Replacements in a nanobody against Caligidae Archease

The target is Archease from Caligidae: MEQVHATQESDPDRSTVGYEYLDHTADVQIHSWASTLREAIEQSALGLFNYMTDLQKVESKSILVLKADGHDLESLLYNFLDECLYHFHAEEYFVASEIEIIDFDRRPKETESLSITARLIGETFDLSKHTPGTEIKAITYSAMQIHENDSFSQIFVIVDI

The starting nanobody, numbered sequentially like the target: QVQLQESGGGLVQAGGSLRLSCAASGSISSVLAMTWYRQAPGKQREWVATMLDDGSIFYASSVEGRFTLSRDNAKNTVYLQMNSLKPEDTAVYYCNLQMYSQSYWGQGTQVTVSS

In silico complex, binder last:
């Protein structure tokens, strides 16, 4: 059963949690969904990593804790995905095959930001082991959509390739 | 600018216990996590246990139920209590401090579990 890594577009038998890639001019749109927004955001970040390398080859050797803030859900999502991308490109070249948001503060006190704290499990990207995919250069706000219902949440994010 | 010092390693018989310490000093700010890793000869380094700044704790499945992570009142030292040790736990144990800006590593402490 492989609900987490669904890559099919507009399939009526689509799993209740997953992500897929949609064409958008010279870029790509990551479409992610789950029963909760927390889980849909996890799927969006998994989709980001899976576009850059085959997650089936990523072992659970390292843990990375990420924190991101935002003044609204869109900026929070942007900053979280950007932090994931940063750690893939520059720091430890980290690729995650498991992502769990362990704190999702959507209703902060009046003077505080919304925030995500997540744990990512995976390993350092290594060309001798991992299959290179397409490099994602940047997260964008272009046509970003967050749809949240009581039992179903969806996210659309365009990334530059 | 940050220094980590592991201690408490040694030789112990299978079934025995050891307590590792990781003391952090220097310009510590915006801590995200303190993590124990281990590396056995000829193997890749692997994650063992993590404590977030708020005290939340996560364990790798291979050690869950046998290892316990804790922290002193000043939050400068993290302890790994290792019980029911097995020969497979033999490794150099490393402490990692993850801050917002960067991570720091200790030099490691050897744990050897004899059969």
């Amino acid at each position: 059963m492989e609900q987490v890594h669904a890559t099919q577009e507009s399939d009526p038998d689509r799993s209740t949690v997953g992500y897929e890639y949609l064409d958008h001019t010279a870029d790509v749109q990551i479409h992610s969904w789950a029963s909760t927004l927390r889980e849909a955001i996890e799927q969006s970040a998994l989709g980001l990593f899976n576009y850059m390398t085959d997650l089936q080859k990523v072992e659970s050797k390292s843990i990375l804790v990420l924190k991101a803030d935002g003044h609204d859900l869109e900026s929070l999502l942007y900053n979280f995905l950007d932090e994931c991308l940063y750690h893939f490109h520059a720091e430890e070249y980290f690729v995650a095959s498991e992502i769990e948001i362990i704190d999702f503060d959507r209703r902060p006190k009046e003077t505080e930001s919304l925030s995500i704290t997540a744990r990512l499990i995976g390993e350092t990207f290594d060309l001798s082991k991992h299959t290179p995919g397409t490099e994602i250069k940047a997260i964008t706000y272009s046509a970003m959509q967050i749809h949240e219902n009581d039992s179903f949440s969806q996210i659309f994010v365009i990334v530059d390739i | 600018q940050v220094q980590l010092q592991e201690s408490g390693g040694g030789l112990v018989q299978a079934g025995g216990s050891l307590r590792l310490s990781c003391a952090a000093s220097g310009s510590i700010s915006s801590v995200l996590a303190m993590t124990w890793y281990r590396q056995a000869p000829g193997k890749q380094r692997e994650w063992v246990a993590t404590m977030l700044d708020d005290g939340s704790i996560f364990y790798a499945s291979s050690v869950e139920g046998r290892f316990t992570l804790s922290r002193d009142n000043a939050k400068n030292t993290v302890y790994l209590q290792m019980n029911s040790l097995k020969p497979e736990d033999t490794a150099v144990y490393y402490c990692n401090l993850q801050m917002y800006s960067q991570s720091y590593w200790g030099q490691g402490t050897q744990v050897t579990v004899s059969s």

All structures and binding outcomes here are computed predictions, and none was measured in an experiment.

Variant 1. L32N replaces a leucine in the binder's CDR1 that rests against target V65. Predicted binding is far weaker than for the starting design, which remains the working design. The variant has no reliable bound pose. Asparagine is short and polar, so it probably makes a poor cover for the hydrophobic valine.

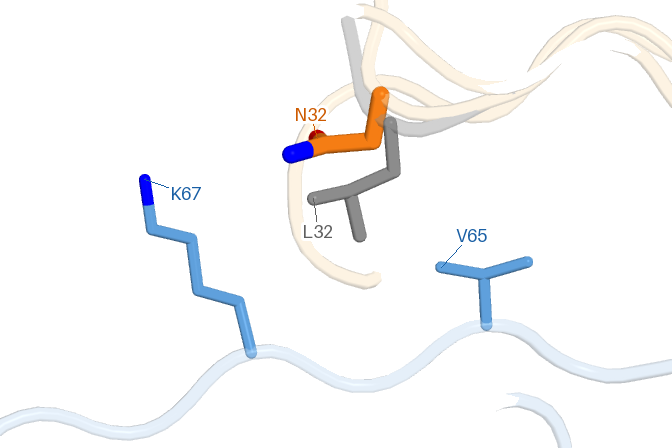
L32N on the starting pose beside target V65 and K67, with the old side chain in gray, the new one in orange and target residues in blue. Only one of the repeated predictions is pictured each time, with dashes for its possible hydrogen bonds; the text counts only contacts that most of the models share.

Variant 2. S101A removes the hydroxyl from a CDR3 serine that has no lasting contact with the target. The variant is inferior by the score and is set aside. Alanine makes no steady contact either, so the interface contacts do not explain the loss.

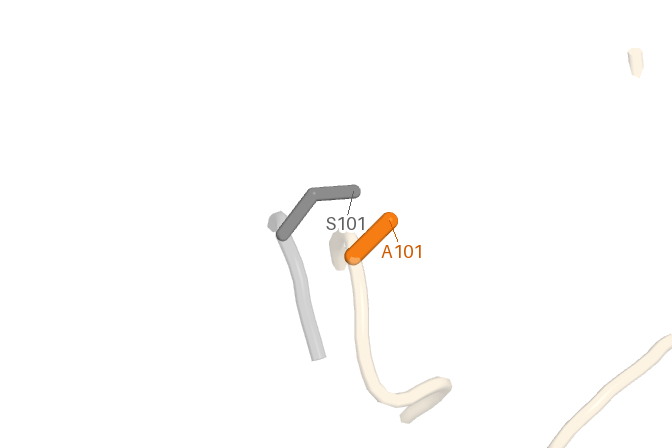
S101A, with no target residue near enough to be drawn.

Variant 3. I57E/S103N puts an acid in CDR2 and an amide in CDR3, at two positions that do not consistently touch the target. Predicted binding is greatly reduced, and neither replacement is kept. The complex cannot be placed with confidence. An effect on the binder's own loops is possible, but the cause is not evident from the contacts and cannot be assigned to either position.

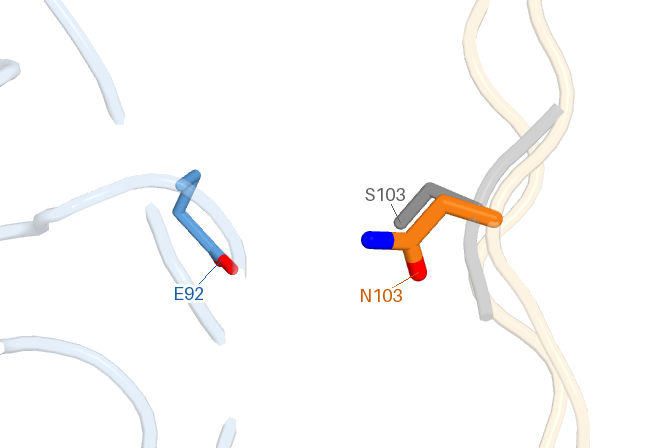
S103N on the working design's pose, with target E92.

Variant 4. L52R replaces the CDR2 leucine that lies against target V65 and I102. Predicted binding is weaker, so leucine stays. The binder adopts a different pose, in which R52 hydrogen-bonds to the backbone of target S60 and leans on K61 and I63. A long, charged side chain probably fits badly against the two hydrophobic residues, and its new partners do not appear to compensate.

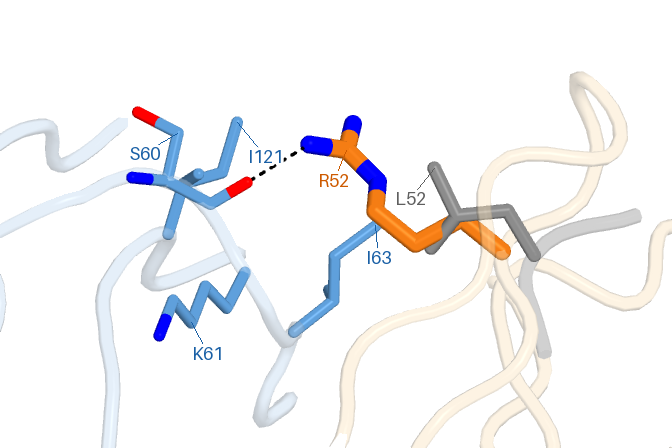
L52R with the old binder laid onto the new pose, beside target S60, K61, I63 and I121.

Variant 5. Y100R exchanges a CDR3 tyrosine that packs against target K67. The variant is superior by the score and becomes the working design. R100 forms a salt bridge with target D69, two residues further along the same strand. The likely benefit is a positive charge near this acid, which tyrosine cannot supply.

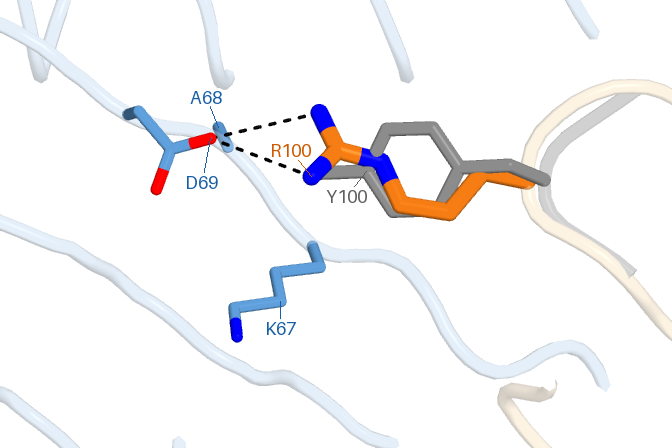
Y100R with target K67, A68 and D69.

Variant 6. L32I/F58Y alters the CDR1 leucine on target V65 and the CDR2 phenylalanine on target I102 and R119. Although both replacements are chemically conservative, predicted binding is much weaker, and the pair is dropped. No dependable pose emerges. Isoleucine branches closer to the backbone and tyrosine lengthens the ring with a hydroxyl; either might spoil a close fit, but their effects cannot be separated.

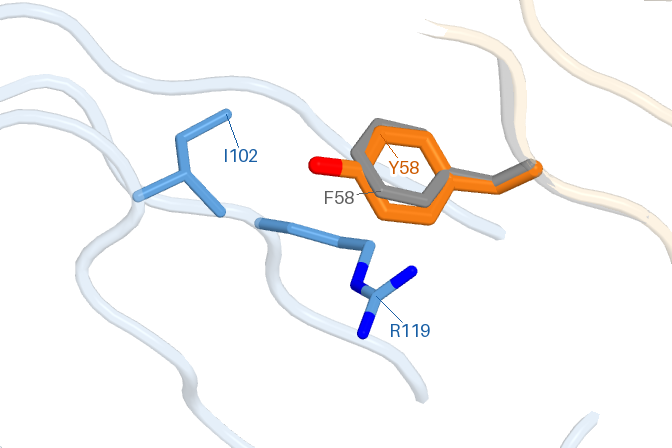
F58Y on the working design's pose, with target I102 and R119.

Variant 7. F58I/Q98S replaces the same phenylalanine along with a CDR3 glutamine that touches target V65 and hydrogen-bonds to its backbone. By the score this variant is far inferior, and the working design stands. Its position on the target is uncertain. Serine is probably too short to reproduce the glutamine's hydrogen bond, though the branched isoleucine at 58 may also contribute.

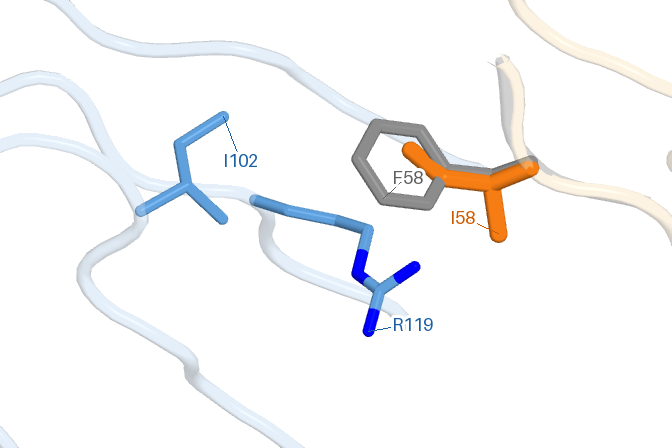
F58I on the working design's pose, with target I102 and R119.

Variant 8. L52I/D54S changes two CDR2 residues: the leucine against target V65 and I102, and an aspartate with no steady target contact. Predicted binding is improved, and both replacements join R100 in the working design. I52 keeps the same two hydrophobic partners, while S54 has no persistent contact. Isoleucine may fit the patch better, or removing a negative charge may help near target D103. The pair does not reveal which matters.

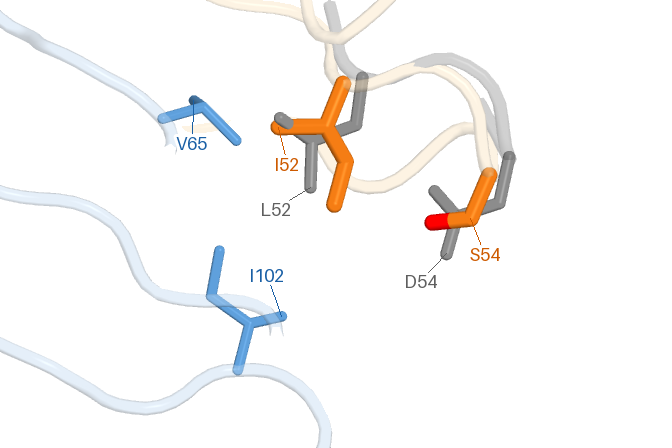
L52I/D54S with target V65 and I102.

Variant 9. T50D/I52R introduces two charges into CDR2, where the threonine meets target I63 and the isoleucine meets V65 and I102. Predicted binding is sharply reduced, so neither is carried forward. There is no convincing pose to inspect. Burying charges against aliphatic side chains costs them their water, a plausible cause here. Arginine at 52 is already unfavorable alone in variant 4, but the share due to D50 is unknown.

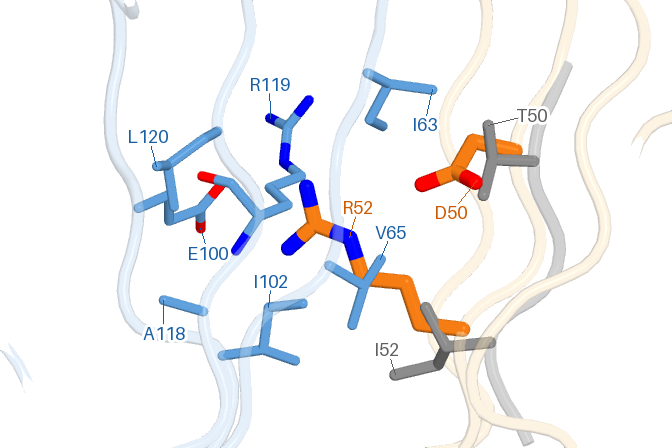
T50D/I52R on the working design's pose, with target residues including I63, V65, I102 and R119.

Variant 10. A33W puts the largest side chain in place of a CDR1 alanine that sits against target V65. The result is far inferior by the score, and alanine is retained. The variant finds no well-defined placement. A methyl group already reaches the target from here, so an indole ring probably has no room and prevents the binder from seating against the strand.

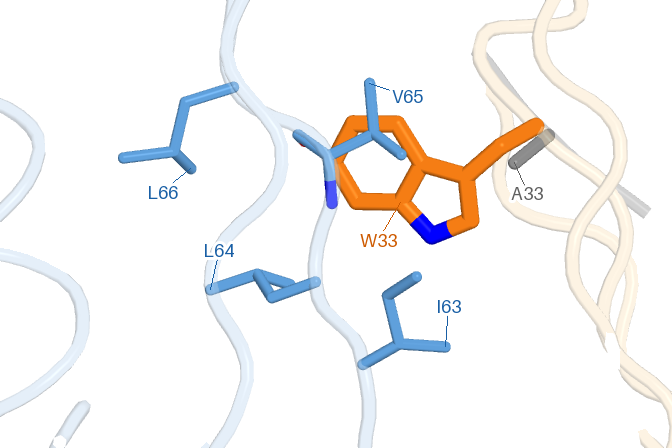
A33W on the working design's pose, with target I63, L64, V65 and L66.

Variant 11. R100Y restores the original CDR3 tyrosine. In the current working design, the arginine packs against target K67, hydrogen-bonds to its backbone and pairs with D69. Predicted binding is weaker, and R100 stays. Y100 keeps only the packing against K67, which binder L32 now also touches. This agrees with variant 5 and suggests that packing on the lysine does not make up for a positive charge near D69.

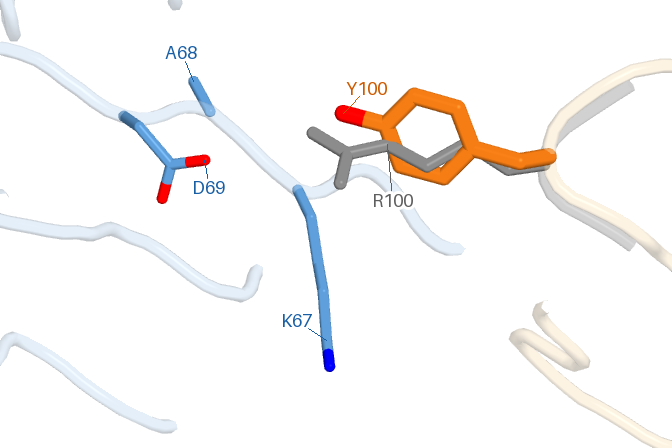
R100Y with target K67, A68 and D69.

Variant 12. L32F puts an aromatic ring in place of the CDR1 leucine on target V65. Predicted binding is essentially unchanged, and the working design keeps leucine. F32 covers both V65 and K67, and binder D53 gains a salt bridge with K67, while binder R100 loses its contacts with K67 and D69. The gains and losses may roughly cancel, with the ring preserving the hydrophobic cover on the valine.

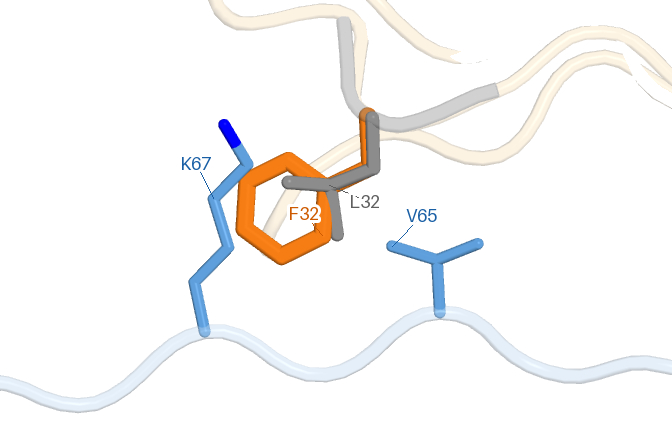
L32F with target V65 and K67.

Variant 13. L32Q gives that leucine's place on target V65 to a polar amide. The variant is inferior by the score and is not adopted. Q32 only grazes V65 and K67. As with phenylalanine, binder D53 pairs with K67 and R100 loses its contacts. Since the two variants share this rearrangement, the difference probably lies in glutamine's poor packing, consistent with the result for asparagine.

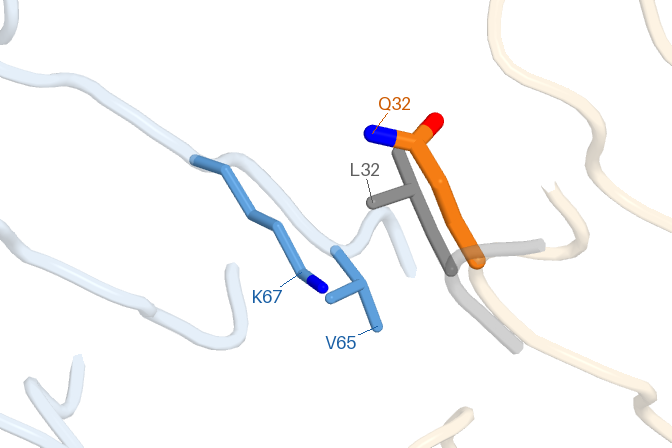
L32Q with target V65 and K67.

Variant 14. A33G/R100T removes the CDR1 methyl group that touches target V65 and shortens the CDR3 residue that engages K67 and D69. Predicted binding is far weaker, and both replacements are discarded. The bound arrangement is no longer predicted reliably. Glycine may leave a gap and loosen the backbone, while threonine lacks arginine's charge and reach. Either or both could account for the loss.

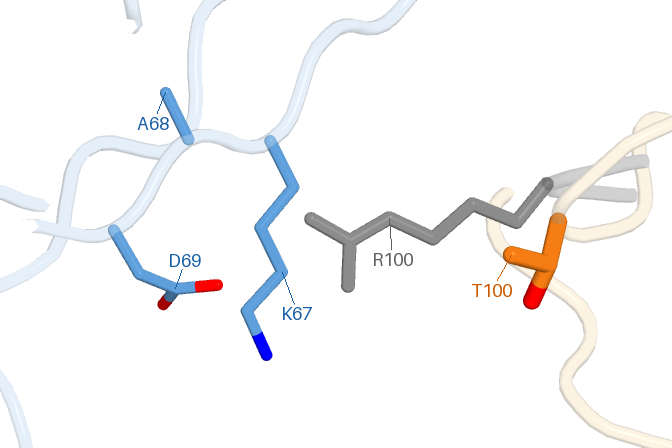
R100T on the working design's pose, with target K67, A68 and D69.

Variant 15. F58A cuts the CDR2 phenylalanine on target I102 and R119 back to a methyl group. Predicted binding is stronger, and A58 enters the working design. The alanine still touches R119 but no longer reaches I102, and binder S54 gains a hydrogen bond to target D103. Removing the ring may let CDR2 settle more favorably against the target. A preference for a small residue would also fit the tyrosine and isoleucine variants, although each of those carries a second replacement.

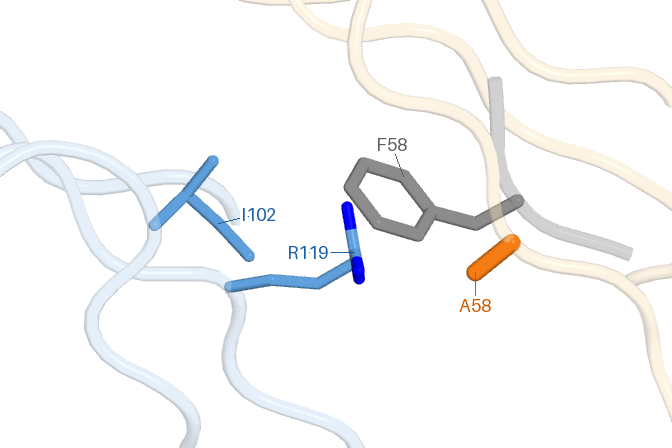
F58A with target I102 and R119.

Variant 16. S54E replaces the CDR2 serine that now hydrogen-bonds to target D103. Predicted binding is reduced, so serine remains. E54 loses that bond and only brushes I102. Glutamate cannot normally donate a hydrogen bond to an aspartate and probably repels it. This fits the idea that removing D54 helps in variant 8, without proving it.

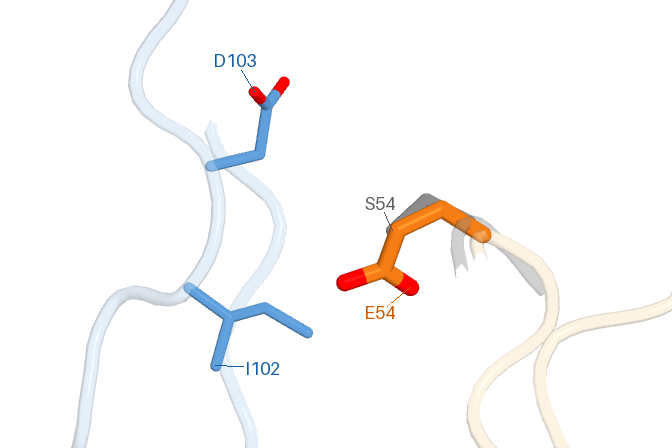
S54E with target I102 and D103.

Variant 17. R100K swaps one basic residue for another in CDR3, where arginine bonds to the backbone of target K67 and forms the salt bridge with D69. Predicted binding is about the same, and arginine is kept. K100 has no steady target contact, so the contacts do not explain the tie. Together with the tyrosine results, it suggests that positive charge in this region matters more than a fixed salt bridge.

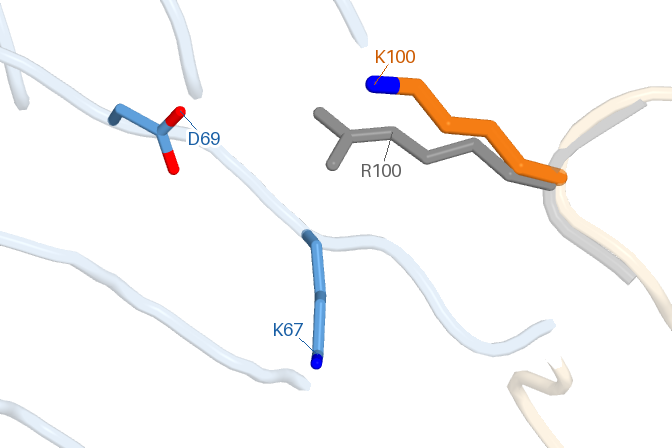
R100K with target K67 and D69.

The best design overall is variant 15, which carries L52I/D54S/F58A/Y100R. Its predicted binding is far stronger than that of the starting design, and its interface is modelled with confidence.

Its sequence is: QVQLQESGGGLVQAGGSLRLSCAASGSISSVLAMTWYRQAPGKQREWVATMIDSGSIAYASSVEGRFTLSRDNAKNTVYLQMNSLKPEDTAVYYCNLQMRSQSYWGQGTQVTVSS

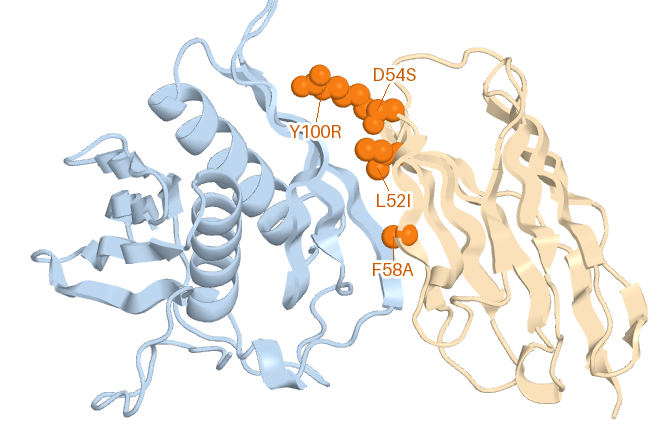
The final complex, with the target in pale blue, the binder in pale orange and the side chains that differ from the start as orange spheres.

The predictions favor a binder that follows the target strand from K61 to D69 and covers its exposed hydrophobic residues. Target V65 is central, contacted by binder L32, A33, I52 and Q98, while binder T50 lies on I63. Position 32 favors leucine or phenylalanine over a polar amide, position 33 suits the small alanine, and position 52 suits an aliphatic side chain that also meets target I102.

Hydrogen bonds to the target backbone appear to hold this arrangement in register: binder Q98 bonds to V65, Y37 to I63, and W47 to S60 and K61. W47 also packs against target K61, S62, I63 and I121. Nearby, binder Q44 hydrogen-bonds to target E123, and E46 pairs with K61. These framework residues are never varied, so their importance is inferred from the modelled structure alone.

Around the hydrophobic center, the predictions favor arginine or lysine at binder position 100 near target D69, a neutral hydrogen-bond donor such as serine at 54 beside D103, and alanine over phenylalanine at 58 against R119. They disfavor bulk at 33, polar amides at 32, arginine at 52 and an acid at 54. Binder T50 and Q98, replaced only within unfavorable pairs, are best left as they are, and the loss with S101A cautions that even a residue without target contacts can affect predicted binding.